# Fitting a nanobody to a Kurthia isochorismatase family protein

The surface this nanobody covered on its target, an isochorismatase family protein from Kurthia, combined short strands, one side of a helix and the surrounding loops. It had a hydrophobic middle, with glutamates and exposed backbone around the rim. No experiment stands behind the structures or binding outcomes here; all are computed predictions.

Target sequence: MNTILVIIDVQQKIMDVMYDTERSMNKMVQLIQGAKVVEWPIFLFEQYPKGLGPTAKEIQQLLPNIQPIAKTTFSAFENEEFKQTLRTFKQKPQIILCGIETHICVYQTAIQLLEAGYDVWCIAEATSARTSESQNIGLALIQQAGGKIANNELVLFNALKDAKHSKFKEISQLIK

Starting nanobody: EVQLVESGGGLVQAGGSLRLSCVASGISISGDIMAWYRQPPGNERDWVATIYKDDINYADSVKGRFTVSRDNAKNTLYLQMNSLEPEDTATYYCWDVQIKIWGQGTLVTVSS

Predicted starting complex, target first:
């Protein structure tokens, strides 16, 4: 099964007002590092970057060749370039979803992907909102809609499937 | 410097075959979503095929005649074109979807 990582709006100005940002940033970084090891394609979105500024440096440094997709819609699935890319796949990929805010852009993106028939896995520890309550509401509604709520270790070990996998040591060290 | 360079284009008679190559440098394309597009003279670029690991999908107009493959050791994407028709005349481009870069293209001319 083919997997892609979709990162929603992890811009510094937005992150500065999220709850528990140090922990969530660390988990987003860990997820991206794992995705690079298991060679998942990565899509990076930015909400209105002319006004809200660029993606946080910690993430930019991990993704030097990735061109962000700018959007003004809350759902990333409204982006026609992204939607067309997804349509060129023969089989729908599994979508690993992270970013901010859990109950706004992440939520609306997850719902539209689920409605379009994608297998969506939202990485709870790699999302955030201005309050923990808003994060929990967003995650609950994504789960109710058929999304899977996961963490980094879960999805990365699902990608490995076997301790004999050539990337097992790398992923294990990353998760420790 | 990140580059995609296509080659293998040329003039071929209808019914013939060509194999196009797209060599990547400055990045690894292993695990990337890669695509072939073509631009007929005076027209927009048309999607030809997309490859993501073992998932390969083709436009209806080329299905059964074209085959995409990837050699990760050579960092190269291939397009094998068989049973070519004059309508296949176009400049062919490879595209890395995540990085949003195009190659410079290679011209294929299919004569009747």
């Amino acid at each position: 099964m083919n997997t892609i990582l979709v990162i929603i709006d992890v811009q510094q100005k937005i992150m500065d007002v999220m709850y528990d940002t140090e922990r969530s940033m660390n988990k987003m970084v860990q997820l991206i590092q794992g995705a690079k090891v298991v060679e998942w394609p990565i899509f990076l979105f930015e909400q209105y970057p002319k006004g809200l500024g660029p993606t946080a440096k910690e993430i930019q440094q991990l993704l030097p060749n990735i061109q962000p997709i700018a959007k003004t819609t809350f759902s990333a699935f409204e982006n026609e370039e992204f939607k067309q890319t997804l349509r060129t796949f023969k089989q729908k990929p599994q979508i690993i979803l992270c970013g901010i805010e859990t109950h706004i852009c992440v939520y609306q993106t997850a719902i539209q992907l689920l409605e379009a028939g994608y297998d969506v896995w939202c990485i709870a520890e790699a999302t955030s909102a201005r309050t923990s309550e808003s994060q929990n509401i967003g995650l609950a509604l994504i789960q109710q809609a058929g999304g899977k709520i996961a963490n980094n270790e879960l999805v990365l070990f699902n990608a490995l499937k076997d301790a004999k996998h050539s990337k097992f040591k790398e992923i294990s060290q990353l998760i420790k | 410097e990140v580059q995609l360079v296509e080659s293998g284009g040329g003039l071929v008679q209808a019914g013939g075959s060509l194999r196009l190559s797209c060599v990547a440098s400055g990045i690894s394309i292993s695990g990337d979503i890669m695509a072939w597009y073509r631009q007929p003279p005076g027209n927009e670029r048309d999607w030809v095929a997309t490859i993501y690991k073992d998932d390969i999908n083709y436009a209806d107009s080329v299905k059964g005649r074209f085959t995409v493959s990837r050699d990760n050791a050579k960092n190269t994407l291939y397009l094998q074109m068989n049973s070519l028709e004059p309508e296949d005349t176009a400049t062919y481009y490879c595209w890395d979807v995540q990085i949003k870069i195009w190659g410079q293209g290679t011209l294929v001319t299919v004569s009747s």

At the start, binder Ile33, Tyr52 and Val97 shared the patch formed by target Pro41, Phe43 and Phe89. CDR1 reached target Glu39, CDR2 followed Thr88 to Gln91, and CDR3 extended toward Gln67 and Glu81. Each round was built on, and compared with, the best design so far, which I'll call the template.

## CDR2 and the edges of the patch

Round 1 combined K53N, D55Y and W95F, and the binder was expected to bind far less tightly. Binder Asp55 had hydrogen-bonded to the backbone of target Lys90 and Gln91, while Lys53 and Trp95 only grazed the target. The variant could not be placed reliably, so there were no new contacts to read and no single replacement to blame.

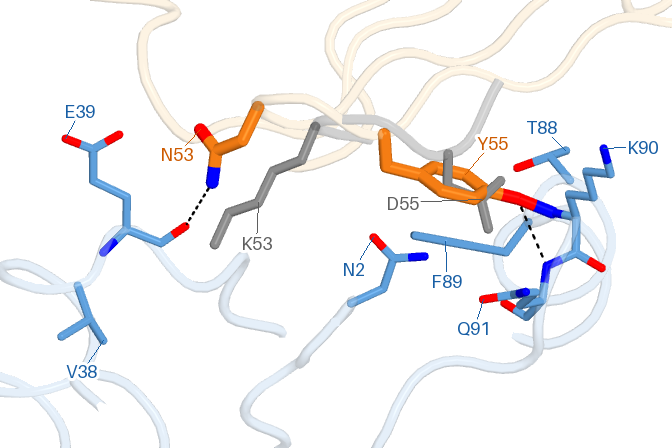
D55Y and K53N, with old side chains in gray, new ones in orange and target residues, including Asn2, Glu39, Lys90 and Gln91, in blue. These views use one predicted model apiece and draw its polar contacts as dashes; only those that persist from model to model count as bonds in the text.

The Y52Q variant of round 2 brought no predicted gain or loss. The tyrosine had rested against target Asn2, Ile4, Pro41 and Phe89 and hydrogen-bonded to the Thr3 backbone. Glutamine gave up Ile4 and Thr3, and binder Asp55 lost its hold on target Lys90 and Gln91. A new bond from binder Asn57 to the target's Phe89 backbone may have compensated. The starting design remained the template.

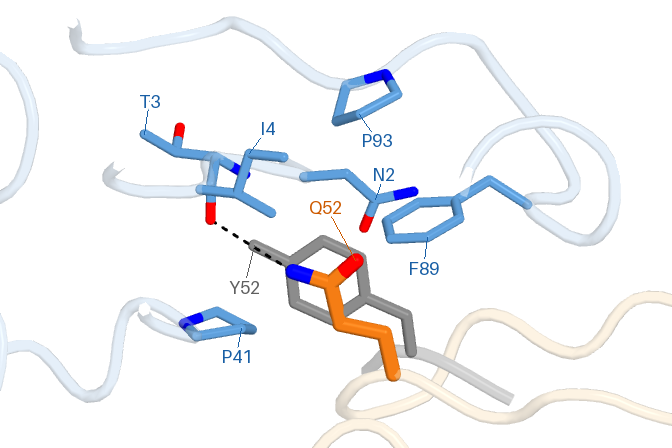
Y52Q beside target Asn2, Thr3, Ile4, Pro41 and Phe89.

## The acidic rim at target Glu39 and Glu81

With S30R, G31L and K100R applied in round 3, binding was presumably enhanced, and this became the template. In CDR1, Arg30 turned serine's hydrogen bond with target Glu39 into a salt bridge, and Leu31 leaned on that glutamate, which glycine had hardly reached. In CDR3, Arg100 kept lysine's contact with target Gln67 and its salt bridge to Glu81, while adding packing against Ile69 and a hydrogen bond to the Pro68 backbone. Arginine's broad guanidinium group can serve a carboxylate and a backbone carbonyl at once, but the credit belonged to the replacements as a set.

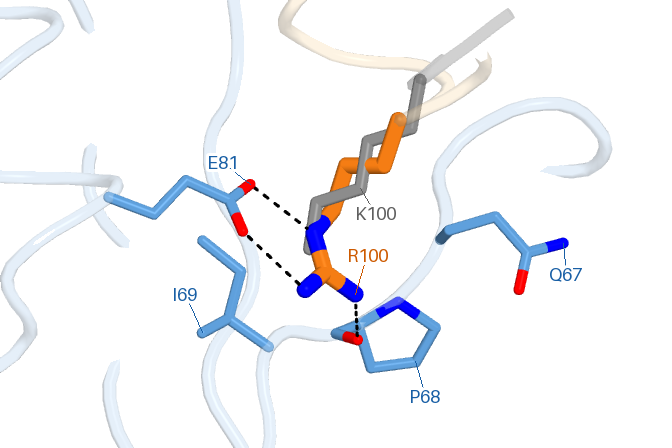
K100R beside target Gln67, Pro68, Ile69 and Glu81.

According to the model, R100P in round 4 likely diminished binding. Proline only brushed target Gln67, leaving Pro68, Ile69 and Glu81 unserved. Its short, uncharged ring has no hydrogen-bond donor, which probably explained the decline.

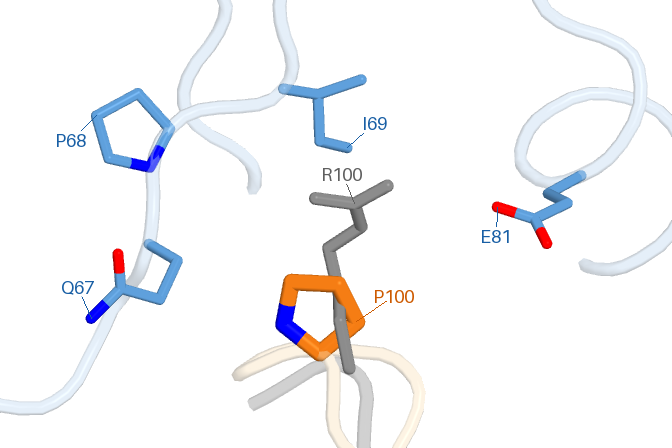
R100P with target Gln67, Pro68, Ile69 and Glu81.

With R100Y in round 5, the binder was expected to bind much less tightly. Tyrosine still lay against target Gln67 and Ile69, but it lost the Pro68 bond and offered Glu81 a hydrogen bond in place of a salt bridge. Losing the charge plausibly hurt, though the contacts did not explain why tyrosine fared worse than proline. The template kept Arg100.

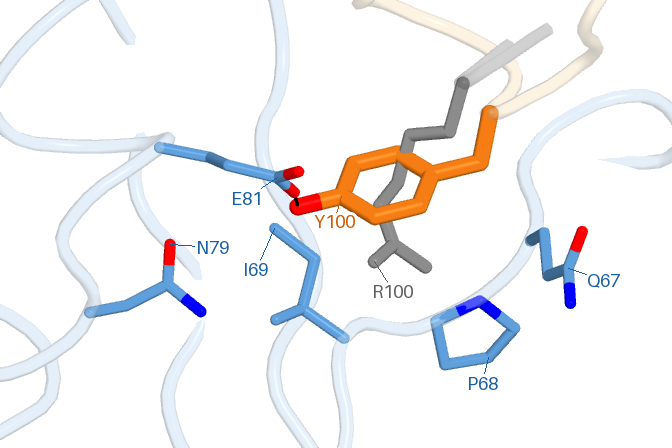
R100Y among target Gln67, Pro68, Ile69, Asn79 and Glu81.

## CDR2 and CDR3 around the target helix

Round 6's variant, carrying Y52S, N57P and V97A, was predicted to break even and was not kept. Ser52 hydrogen-bonded to target Asn2 and still touched Phe89, but lost tyrosine's contacts with Pro41 and the Glu39 backbone. Pro57 traded a hydrogen bond to the target's Thr88 backbone for packing, and Ala97 held target Phe43 while letting go of Thr85. The interface apparently tolerated these smaller side chains, though gains and losses could have cancelled.

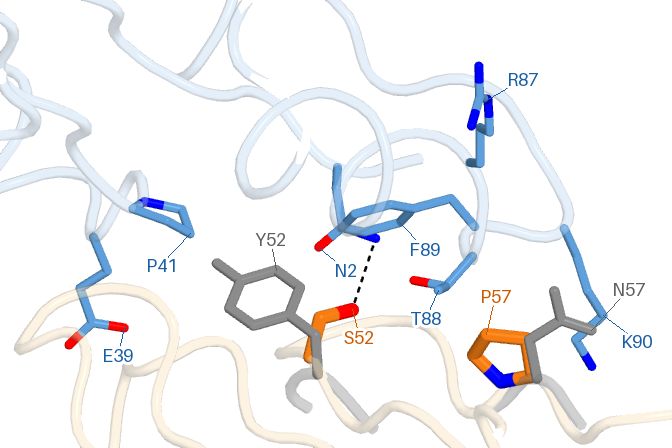
N57P and Y52S near target Asn2, Pro41, Thr88, Phe89 and Lys90.

After T50V, I56Y and R100Q in round 7, binding was presumably reduced, so the template stood. Val50 lacked the hydroxyl that had bonded to target Thr88, and binder position 56 stayed at the fringe of target Lys90. Gln100 preserved the packing with target Gln67 and Ile69 but neither polar link, to Pro68 or Glu81. That echoed rounds 4 and 5, although T50V may have shared the blame.

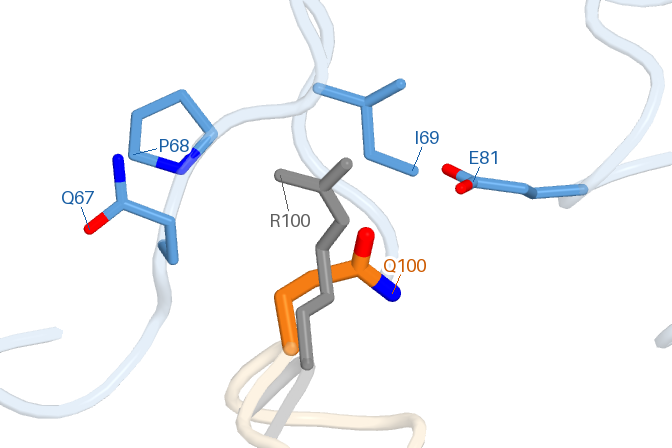
R100Q facing target Gln67, Pro68, Ile69 and Glu81.

The model suggested that I99A, in round 8, likely enhanced binding, and it joined the template. The isoleucine had pressed against target Asn65, whereas alanine only skimmed Asn65 and Gln67. Binder Ile27 meanwhile regained a contact with Asn65 that it had made in the starting design. Perhaps removing a branched, greasy side chain beside this polar loop let the binder settle more comfortably; alanine's own contacts did not explain the gain.

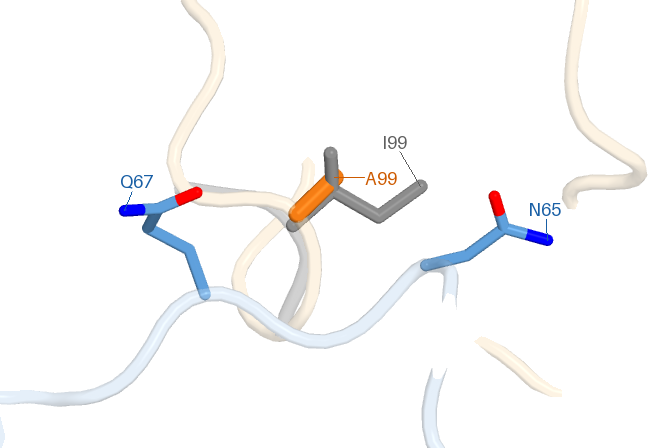
I99A next to target Asn65 and Gln67.

With D55E, W95Y and A99V in round 9, the binder was expected to bind less tightly, and none was carried forward. Glu55 kept aspartate's hydrogen bond to target Asn2 and reached Phe89, Tyr95 bonded to target Glu81, which tryptophan had scarcely met, and Val99 restored packing against target Asn65. However, binder Thr50 lost its bond to target Thr88, and binder Gln98 its backbone pairing with target Gln67. Renewed bulk at position 99 might have disturbed its neighbor, but this was not tested alone.

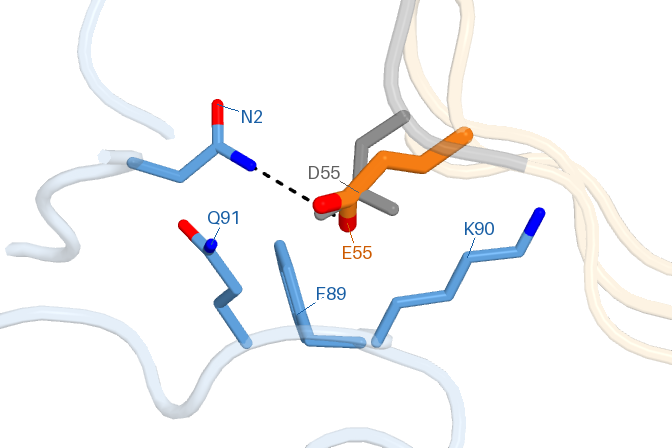
D55E near target Asn2, Phe89, Lys90 and Gln91.

The T50Y, K53R and D55N variant of round 10 came out level in the prediction, leaving the template unchanged. Tyr50 spread along target Gln84, Thr85 and Thr88 but lost threonine's hydrogen bond. Arg53 formed a salt bridge with target Glu39, which lysine had only approached, and Asn55 shifted from target Asn2 to Thr88, Phe89 and the Lys90 backbone. Binder Ile33 and Trp47 slipped off target Pro41 and Thr88 respectively, so the interface seemed to have swapped contacts for others of similar value.

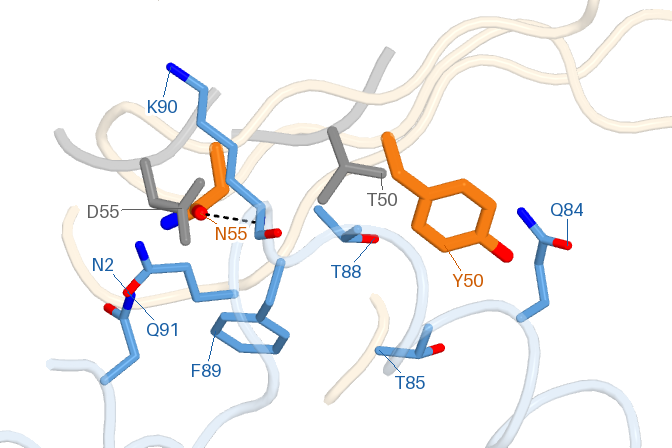
D55N and T50Y with target Asn2, Gln84, Thr85, Thr88, Phe89 and Lys90.

## CDR3 along target Gln67

With R100H applied in round 11, modelled binding was reduced. Of arginine's contacts, histidine retained only target Gln67. Being shorter and mostly uncharged at neutral pH, it was probably a poor partner for target Glu81.

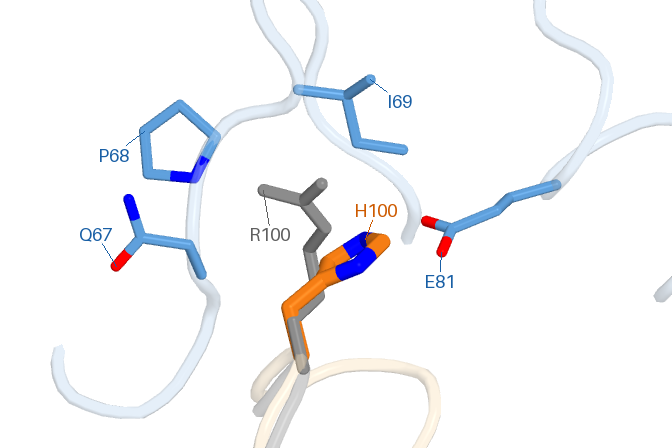
R100H beside target Gln67, Pro68, Ile69 and Glu81.

Going by the model, V97L, A99P and R100I in round 12 likely diminished binding severely. The template had Val97 on target Phe43 and Thr85, Ala99 just clear of close packing, and Arg100 paired with target Glu81. The variant gave no trustworthy bound arrangement. Losing arginine was a reasonable suspect, but a larger residue at 97 or a backbone-constraining proline could also have contributed. The set was discarded.

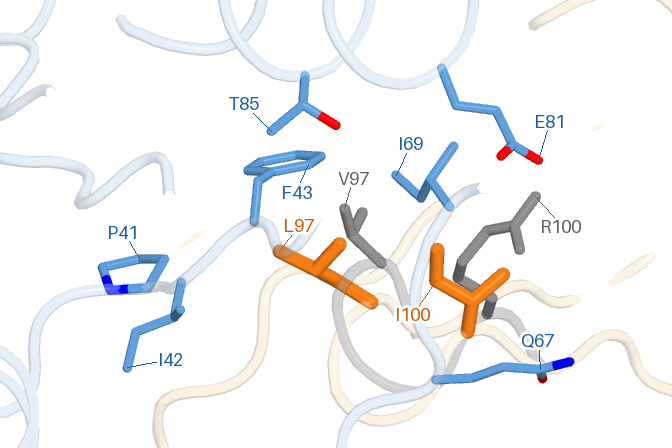
R100I and V97L with target Phe43, Gln67, Ile69, Glu81 and Thr85.

## Target Glu39 and the patch around Pro41

With L31K in round 13, the binder was expected to bind about as tightly as before. Lysine lay against target Glu39 as leucine had, and added a salt bridge. Binder Arg30 already paired with that glutamate in the template, so another positive charge may have had little to offer. Leu31 stayed.

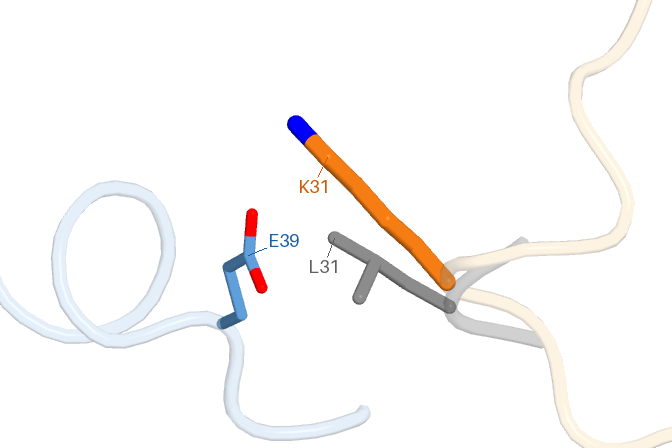
L31K next to target Glu39.

The Y52W variant of round 14 was a keeper, predicted to bind better, and became the template. By then the tyrosine touched target Asn2 and Pro41 and bonded to the Glu39 backbone. Tryptophan gave up that bond but covered Asn2, Thr3, Ile4, Pro41, Phe89 and Pro93, while binder Asp55 moved from target Asn2 back to Lys90. The larger indole probably filled this partly hydrophobic hollow better. Since glutamine, and serine in combination, had matched tyrosine, the original ring may have been making little use of the site.

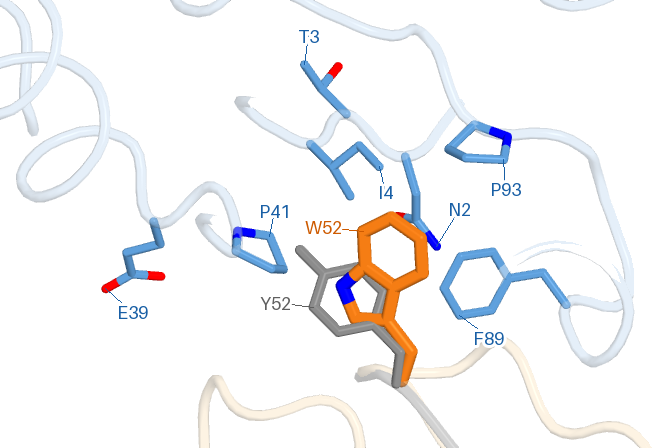
Y52W among target Asn2, Thr3, Ile4, Pro41, Phe89 and Pro93.

With I33Y in round 15, binding was presumably reduced, and Ile33 was retained. Isoleucine had spanned target Pro41, Phe43 and Phe89. Tyrosine kept Phe89 but turned toward Thr85 and hydrogen-bonded to the side chain and backbone of Thr88. Those polar gains apparently did not repay the lost hydrophobic cover on Pro41 and Phe43.

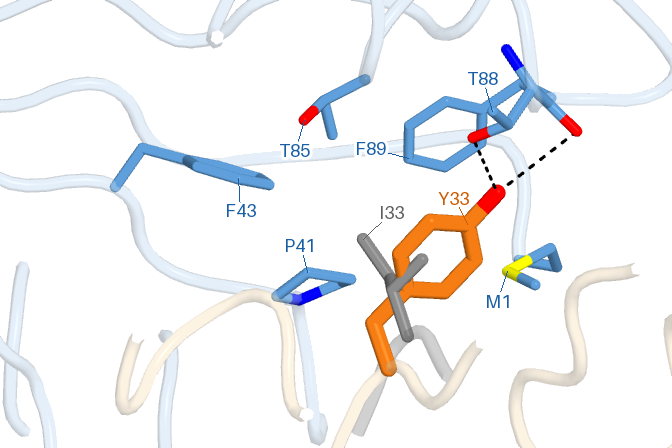
I33Y with target Pro41, Phe43, Thr85, Thr88 and Phe89.

From what the model said, Q98Y in round 16 likely had little effect on binding, and it was not adopted. The backbone pairing with target Gln67 survived, as a main-chain bond can, and tyrosine added contact with Ile66 and a bond to the Ile42 backbone. Binder Trp52, however, exchanged target Asn2, Thr3 and Ile4 for Met1, possibly offsetting those additions.

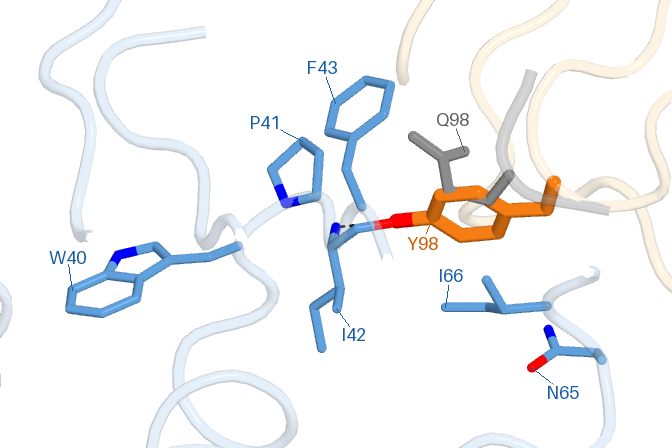
Q98Y near target Pro41, Ile42, Phe43, Asn65 and Ile66.

## The whole interface

The best design came from round 14 and carried S30R, G31L, Y52W, I99A and K100R. It was predicted to bind far better than the starting nanobody, with a confidently modelled interface.

Final nanobody: EVQLVESGGGLVQAGGSLRLSCVASGISIRLDIMAWYRQPPGNERDWVATIWKDDINYADSVKGRFTVSRDNAKNTLYLQMNSLEPEDTATYYCWDVQARIWGQGTLVTVSS

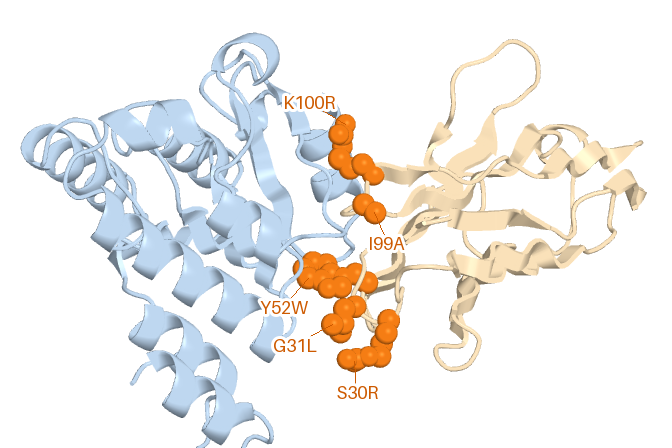
The final complex, with the target pale blue, the binder pale orange and the side chains that differ from the start as orange spheres.

The predictions favored a binder that covered the target's Pro41, Phe43 and Phe89 patch with well-fitted hydrophobic side chains: tryptophan at 52 and isoleucine at 33, supported by valine at 97. At the rim they favored arginine at 100, serving both target Glu81 and the Pro68 backbone, and a small alanine at 99. Binder Arg30 and Leu31 suited target Glu39, though they were only ever introduced alongside Arg100. Small polar residues at binder positions 50, 55 and 57 held the target's Thr88 to Gln91 stretch, with some room for substitution.

The things to avoid, on these predictions, were giving up Arg100 for an uncharged residue, putting tyrosine at 33 and, less certainly, restoring bulk at 99. Extra salt bridges to target Glu39 brought no computed benefit, and new hydrogen bonds did not help when they came at the expense of packing on the central patch.